The target is the ThiamineS protein from Synergistales.

Target sequence: MYVWVTVRLKGQLCWYDKERRRELTLEATSLTVRTILQKLGIPESELYMATVDGAKTSLDQPLKDGATVELLPAIGGG

Starting binder sequence: DNRIIWQILYVLKDFAAEDKNIKDKKEVERLLKEAERFIKEGKEKETLKTFKRILNLFSEKAADDFFLYMSNVSRSPGAKDILKYLKAPQ

Predicted starting complex, target first:
């Protein structure tokens, strides 16, 4: 039982990906924005907000299979 | 070392990639490379001038969306000062 999500790394967030991908797929038995940040090595201070399928979401809300998550960075907040 | 400048470069890359009505896509791609080179060389003034040139090649909607987004996500006086410069004519 796996959850599959598409993650879009906006702005400078692709710096945390070795291949500098702006979009990638993650799968796990459960996912939240917080666990996505942990898996990708992105500090929470880098994040301005996240959306799931276009709607603002909290860091701890469980993600549905097939969700598209956009991570929008803060600028000058690091 | 100019973290804010690097952050702005990557936001410009995002908006350029999404702008279906960009005035000159090849020139924007060249200018993005030029801006990156200036950042690596520590040439802040040249970088910011290059950012302005890039923004002038965005569609009107993309440029407006860029400034709206940046106004919402900028958390420091330094970032806000740069945005003021980029928005000013010439």
């Amino acid at each position: 039982m796996y959850v599959w999500v598409t993650v879009r790394l906006k702005g400078q967030l692709c710096w945390y990906d070795k291949e500098r991908r702006r979009e990638l797929t993650l799968e796990a038995t459960s996912l939240t924005v917080r666990t996505i940040l942990q898996k990708l090595g992105i500090p929470e201070s880098e994040l301005y907000m996240a959306t799931v399928d276009g709607a603002k979401t909290s860091l701890d809300q469980p993600l549905k299979d097939g969700a598209t998550v956009e991570l929008l960075p803060a600028i000058g907040g690091g | 070392d100019n973290r804010i400048i690097w952050q702005i470069l990557y936001v410009l890359k995002d908006f350029a990639a999404e702008d279906k009505n960009i005035k000159d896509k090849k020139e924007v791609e060249r200018l993005l490379k030029e801006a990156e080179r200036f950042i690596k060389e520590g040439k802040e003034k040249e970088t910011l001038k290059t950012f302005k040139r890039i923004l002038n090649l965005f569609s009107e909607k993309a440029a407006d969306d860029f400034f709206l987004y940046m106004s919402n996500v900028s958390r420091s006086p330094g970032a806000k000062d740069i945005l003021k410069y980029l928005k000013a004519p010439q």

All structures and binding effects described here come from computational prediction, not from measurement.

## Position 5

Variant I5Q behaves in the prediction as a binder about equivalent to the starting design. Neither isoleucine nor glutamine at this position in binder helix 1 keeps a steady contact with the target, which probably explains the tolerance. Elsewhere, a hydrogen bond from the backbone of binder N72 to target Y48 disappears without evident cost. The starting sequence remains the working design.

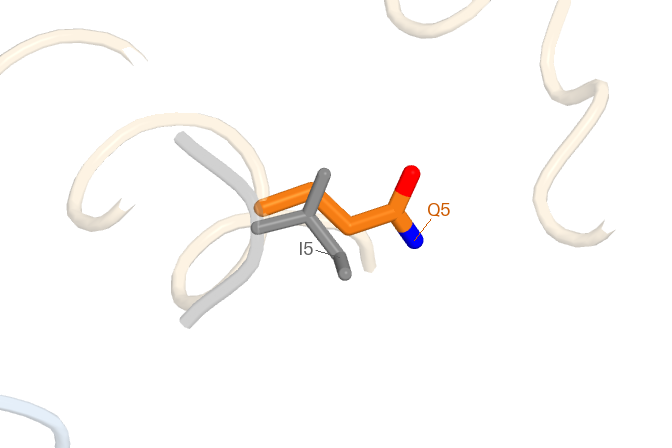
I5Q has no target residue near enough to draw; close-ups show old side chains in gray, new ones in orange and target residues in blue. In every panel, a dashed line is a polar contact in that particular model; a bond that most other predictions lack is treated as absent in the text.

## Positions 18 and 69

On this prediction, E18M+Y69F would make binding weaker. Beforehand, binder E18 in helix 1 grazes target K10, while binder Y69 in helix 4 rests against target L72 and hydrogen bonds to the backbone of target P73. The substitutions remove a negative charge near a lysine and a hydroxyl that can donate a hydrogen bond. The variant cannot be placed reliably on the target, so its new contacts are unknown, and this result alone cannot apportion the blame. The pair is set aside.

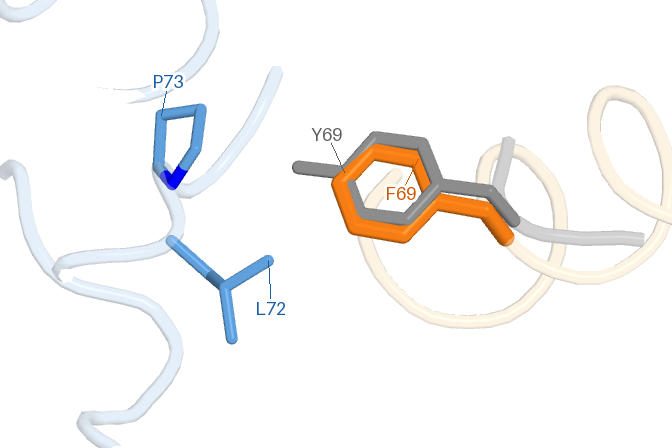
Y69F is shown with target L72 and P73.

## Positions 6 and 87

The likely effect of W6M+K87M is that binding gets stronger. Binder residue 6, in helix 1, lies against target W15 both before and after, and flexible methionine may fit that broad indole ring more comfortably than another tryptophan does. Binder residue 87, in helix 5, has no lasting target contact in either form. The backbone hydrogen bond from binder N72 to target Y48 is again lost. These contacts do not explain the gain, and neither substitution can take sole credit. Both enter the working design.

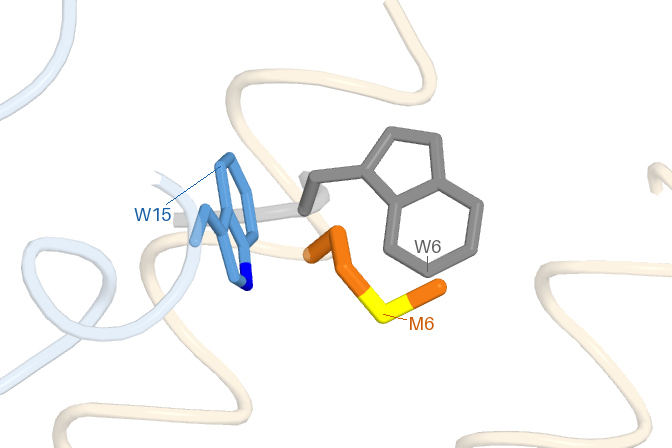
W6M is shown with target W15.

## Position 6

If M6T is applied to the binder, binding is predicted to go down sharply. Methionine contacts target W15, whereas the threonine variant yields no trustworthy binding geometry. Threonine is short, polar and branched close to the backbone, so it may both fall short of the ring and unsettle helix 1. The workable residues here, tryptophan and methionine, share a long nonpolar reach. M6 stays.

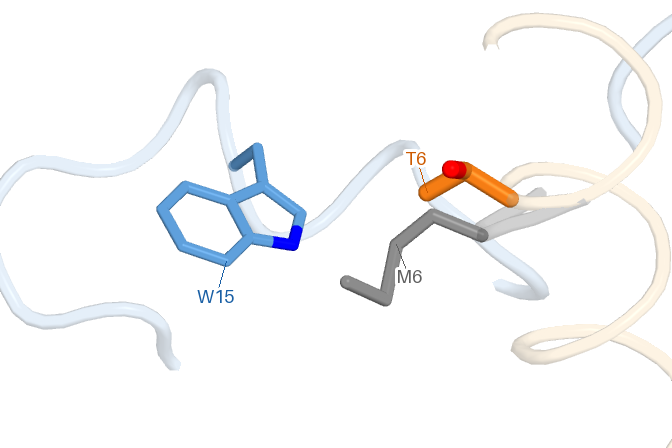
M6T is shown with target W15.

## Position 69

As a result of Y69F, considerable predicted affinity toward the target is gained. The binder's tyrosine contacts target L72 and hydrogen bonds to the backbone of target P73. Phenylalanine gives up that bond and makes nonpolar contact with both residues, while binder A79 in helix 5 comes to rest on target I75. A plausible reading is that this greasy patch suits a plain ring better than a hydroxyl that must shed water to bind.

Y69F joins the working design. Its effect alone suggests that E18M was the liability in the earlier pair, although positions 6 and 87 have also changed since then.

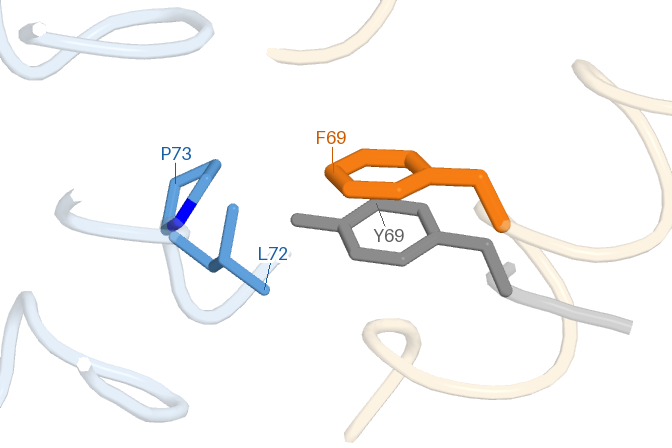
Y69F is shown with target L72 and P73.

## Position 10

Variant Y10L is modelled as a severely compromised binder. From helix 1, the binder's tyrosine spreads across target G11, C14 and W15. Leucine retains G11 and W15 and meets target Q12, but no longer reaches C14. Binder Q7 also loses touch with target W15. The large, flat ring apparently covers this surface in a way that a smaller branched side chain cannot. Y10 is retained.

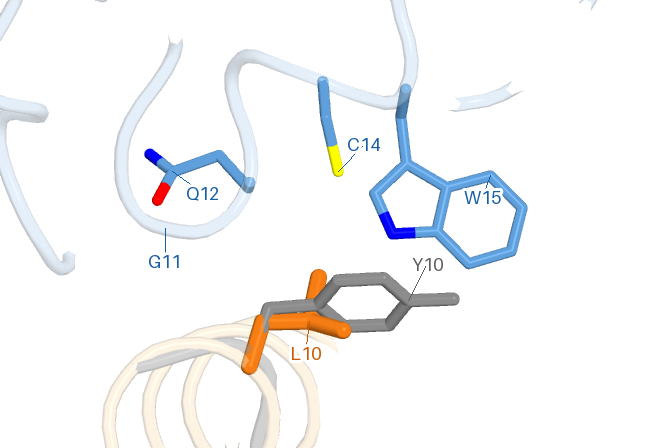
Y10L is shown with target G11, Q12, C14 and W15.

## Position 17

On this prediction, A17E would make binding little different. The alanine in binder helix 1 only brushes target R22, and glutamate forms a salt bridge with it. An exposed ion pair often does little more than repay the cost of displacing water, and this arginine already has a partner in binder D14. The working design keeps A17.

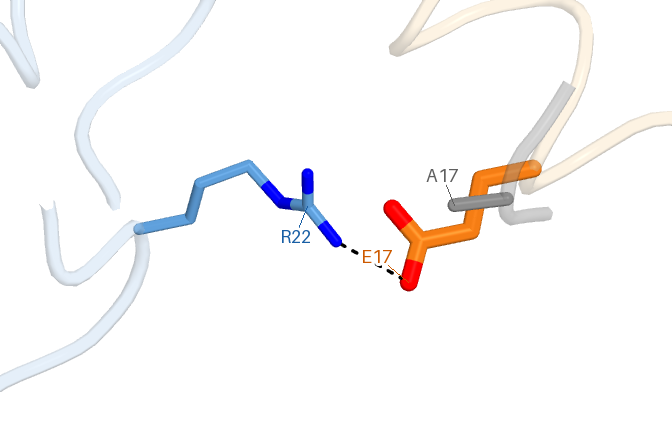
A17E is shown with target R22.

## Position 73

The likely effect of V73A is that binding gets stronger. Valine in binder helix 4 touches target Y48 and I75 and forms a backbone-to-backbone hydrogen bond with I75. Alanine keeps that bond and the Y48 contact, giving up the side-chain contact with I75. Other contacts appear: binder D14 with target K10, binder F69 with target Y48, and binder R75 with target G77. Less bulk may let the surrounding surfaces settle closer together. V73A is carried forward.

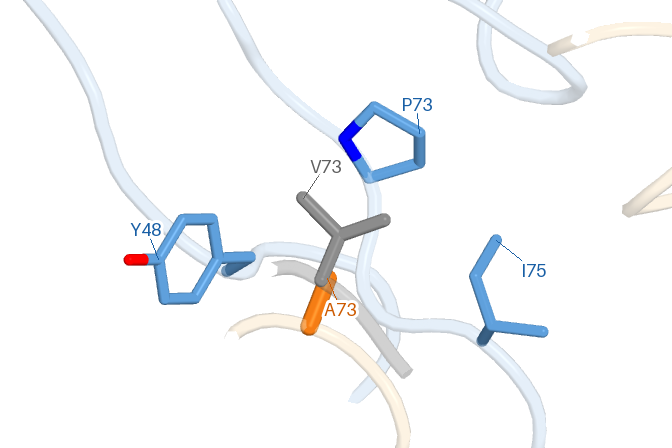
V73A is shown with target Y48, P73 and I75.

## Positions 8 and 11

If I8V+V11G is applied to the binder, binding is expected to go down steeply. Both positions lie in helix 1. Residue 8 skims target I75 before and after, while V11 has light contacts with target G11, P73 and I75 that glycine loses. Binder F69 gains a contact with target I75, evidently too little to compensate. Glycine can leave a cavity and loosen a helix, which makes V11G the likelier culprit, but the two effects are not separated. Neither substitution is kept.

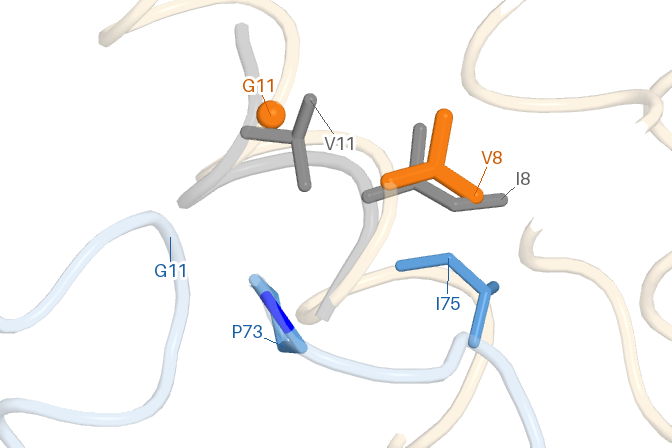
V11G and I8V are shown with target G11, P73 and I75.

## Position 60

As a result of E60S, predicted affinity is neither appreciably gained nor lost. This residue in binder helix 4 makes no persistent target contact as glutamate or serine, so its charge seems to matter little for recognition. The working design is unchanged.

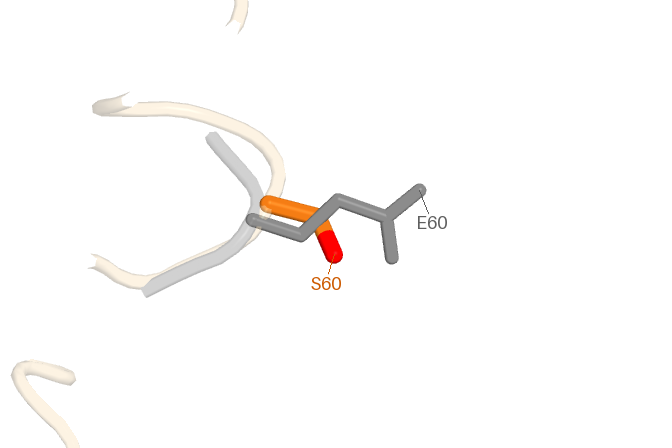
E60S is shown with no target residue close enough to draw.

## Positions 3 and 10

Variant R3Q+Y10P behaves as a compromised binder in the prediction. In helix 1, binder R3 forms a salt bridge with target E46, whereas neutral glutamine finds no steady partner. Proline at binder position 10 retains target G11, Q12 and W15 but, like leucine, misses C14. Binder M6 loses target W15 and binder Q7 loses target I75, although binder R75 gains target A74.

The lost ion pair, the missing ring and proline's tendency to disrupt helices could all contribute. The contacts do not explain why the drop is milder than with Y10L. The pair is not adopted.

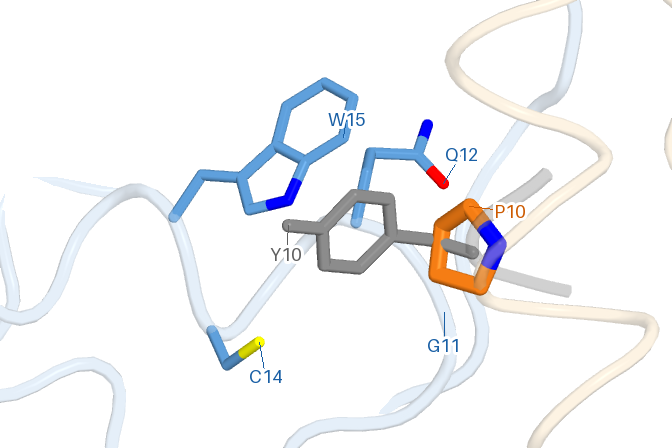
Y10P is shown with target G11, Q12, C14 and W15.

## Position 72

On this prediction, N72L would leave binding much the same. Asparagine and leucine in binder helix 4 both lean on target Y48, so a more hydrophobic side chain seems to add little here. Binder R75 gains target A74 while binder Q7 loses target I75. N72 stays.

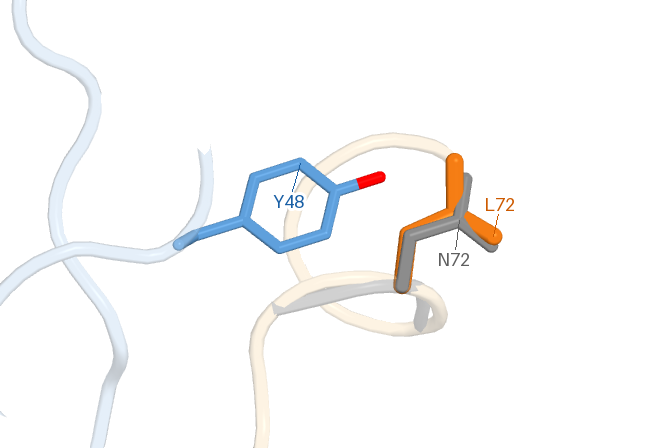
N72L is shown with target Y48.

## Position 70

The likely effect of M70I is that binding gets neither notably stronger nor weaker. Either side chain offers target I75 a nonpolar partner from binder helix 4, suggesting some latitude in shape. Once more, binder R75 picks up target A74 and binder Q7 leaves target I75. The working design keeps M70.

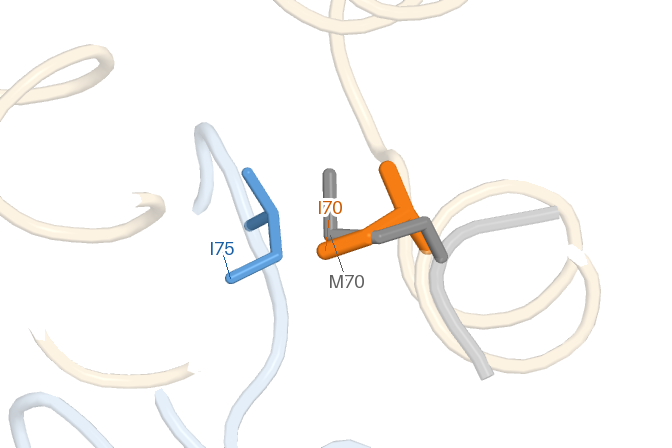
M70I is shown with target I75.

## Positions 41 and 64

If E41Q+D64N is applied to the binder, computed binding stays roughly flat. The substitutions turn acids into neutral amides in helices 2 and 4, respectively. Neither position engages the target steadily before or after, consistent with the lack of effect. The pair is left out.

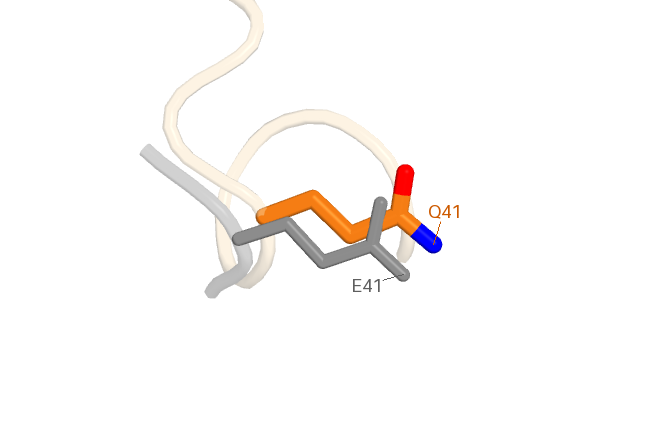
E41Q is shown with no target residue close enough to draw.

## Position 7

As a result of Q7H, much predicted affinity is lost. Glutamine in binder helix 1 contacts target Q12, W15 and I75 and hydrogen bonds to the backbone of target G76. Histidine keeps all of these except W15 and adds a hydrogen bond to Q12.

Its neighbors change too. Binder R3 trades its salt bridge with target E46 for a hydrogen bond to the target G77 backbone, binder M6 loses target W15, and binder S76 loses target G76. Binder Y10 gains a hydrogen bond to target W15, and binder F69 gains contact with target I75. The rigid ring may disturb a fit that slender glutamine allows, at a cost the new bonds do not repay. Q7 is retained.

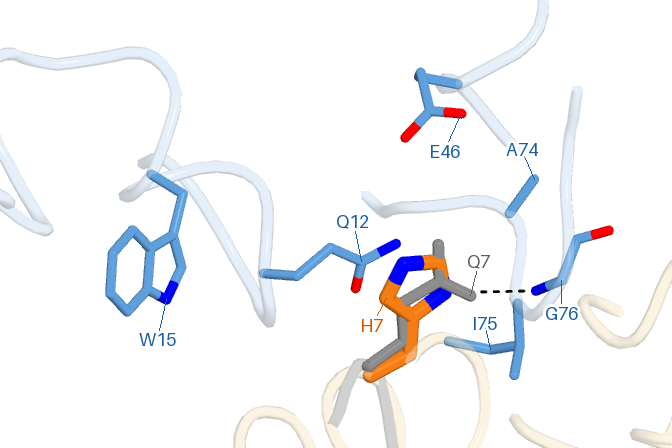
Q7H is shown with target Q12, W15, E46, A74, I75 and G76.

## Position 14

Variant D14E is predicted to be a badly compromised binder. Aspartate in binder helix 1 touches target K10, forms a salt bridge with target R22 and hydrogen bonds to the backbone of target G11. Glutamate keeps the K10 contact and forms salt bridges with both K10 and R22, but loses the backbone bond. The extra methylene probably carries the carboxylate out of position, implying that precise placement matters more here than added charge pairing. D14 stays.

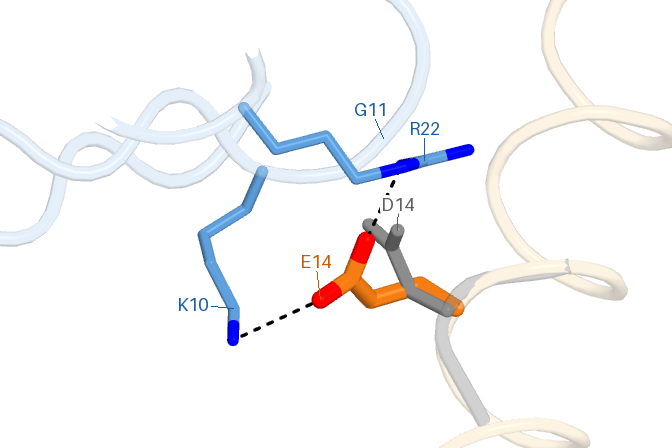
D14E is shown with target K10, G11 and R22.

## What the target favors

The best design overall carries W6M+Y69F+V73A+K87M. It is predicted to bind far better than the starting design, and its interface is modelled with confidence.

Final binder sequence: DNRIIMQILYVLKDFAAEDKNIKDKKEVERLLKEAERFIKEGKEKETLKTFKRILNLFSEKAADDFFLFMSNASRSPGAKDILKYLMAPQ

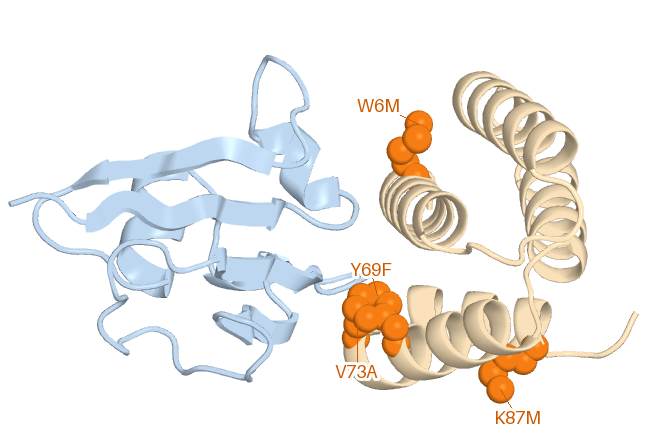
The final complex has the target in pale blue, the binder in pale orange and side chains that differ from the start as orange spheres.

Along binder helix 1, the predictions favor a long nonpolar residue at 6 against target W15, glutamine at 7 reaching the target G76 backbone, and tyrosine at 10 covering target G11, Q12, C14 and W15. They favor aspartate at 14 to engage both target G11 and R22. Binder R3 and E18 form salt bridges with target E46 and K10, respectively. These, along with binder I8 and V11, seem worth preserving, though each was changed only as part of a pair.

Along binder helix 4, the predictions favor phenylalanine at 69 against target Y48 and P73, and a small alanine at 73, whose backbone bonds to target I75. That target isoleucine also meets the backbone of binder R75 and accepts either methionine or isoleucine at binder position 70.

The predictions argue against threonine at binder position 6, histidine at 7, losing the ring at 10, a longer acid at 14 and the tyrosine hydroxyl at 69. An added salt bridge or hydrogen bond is no guarantee of improvement, and the modelled target appears to reward close fit and well-placed backbone hydrogen bonds more.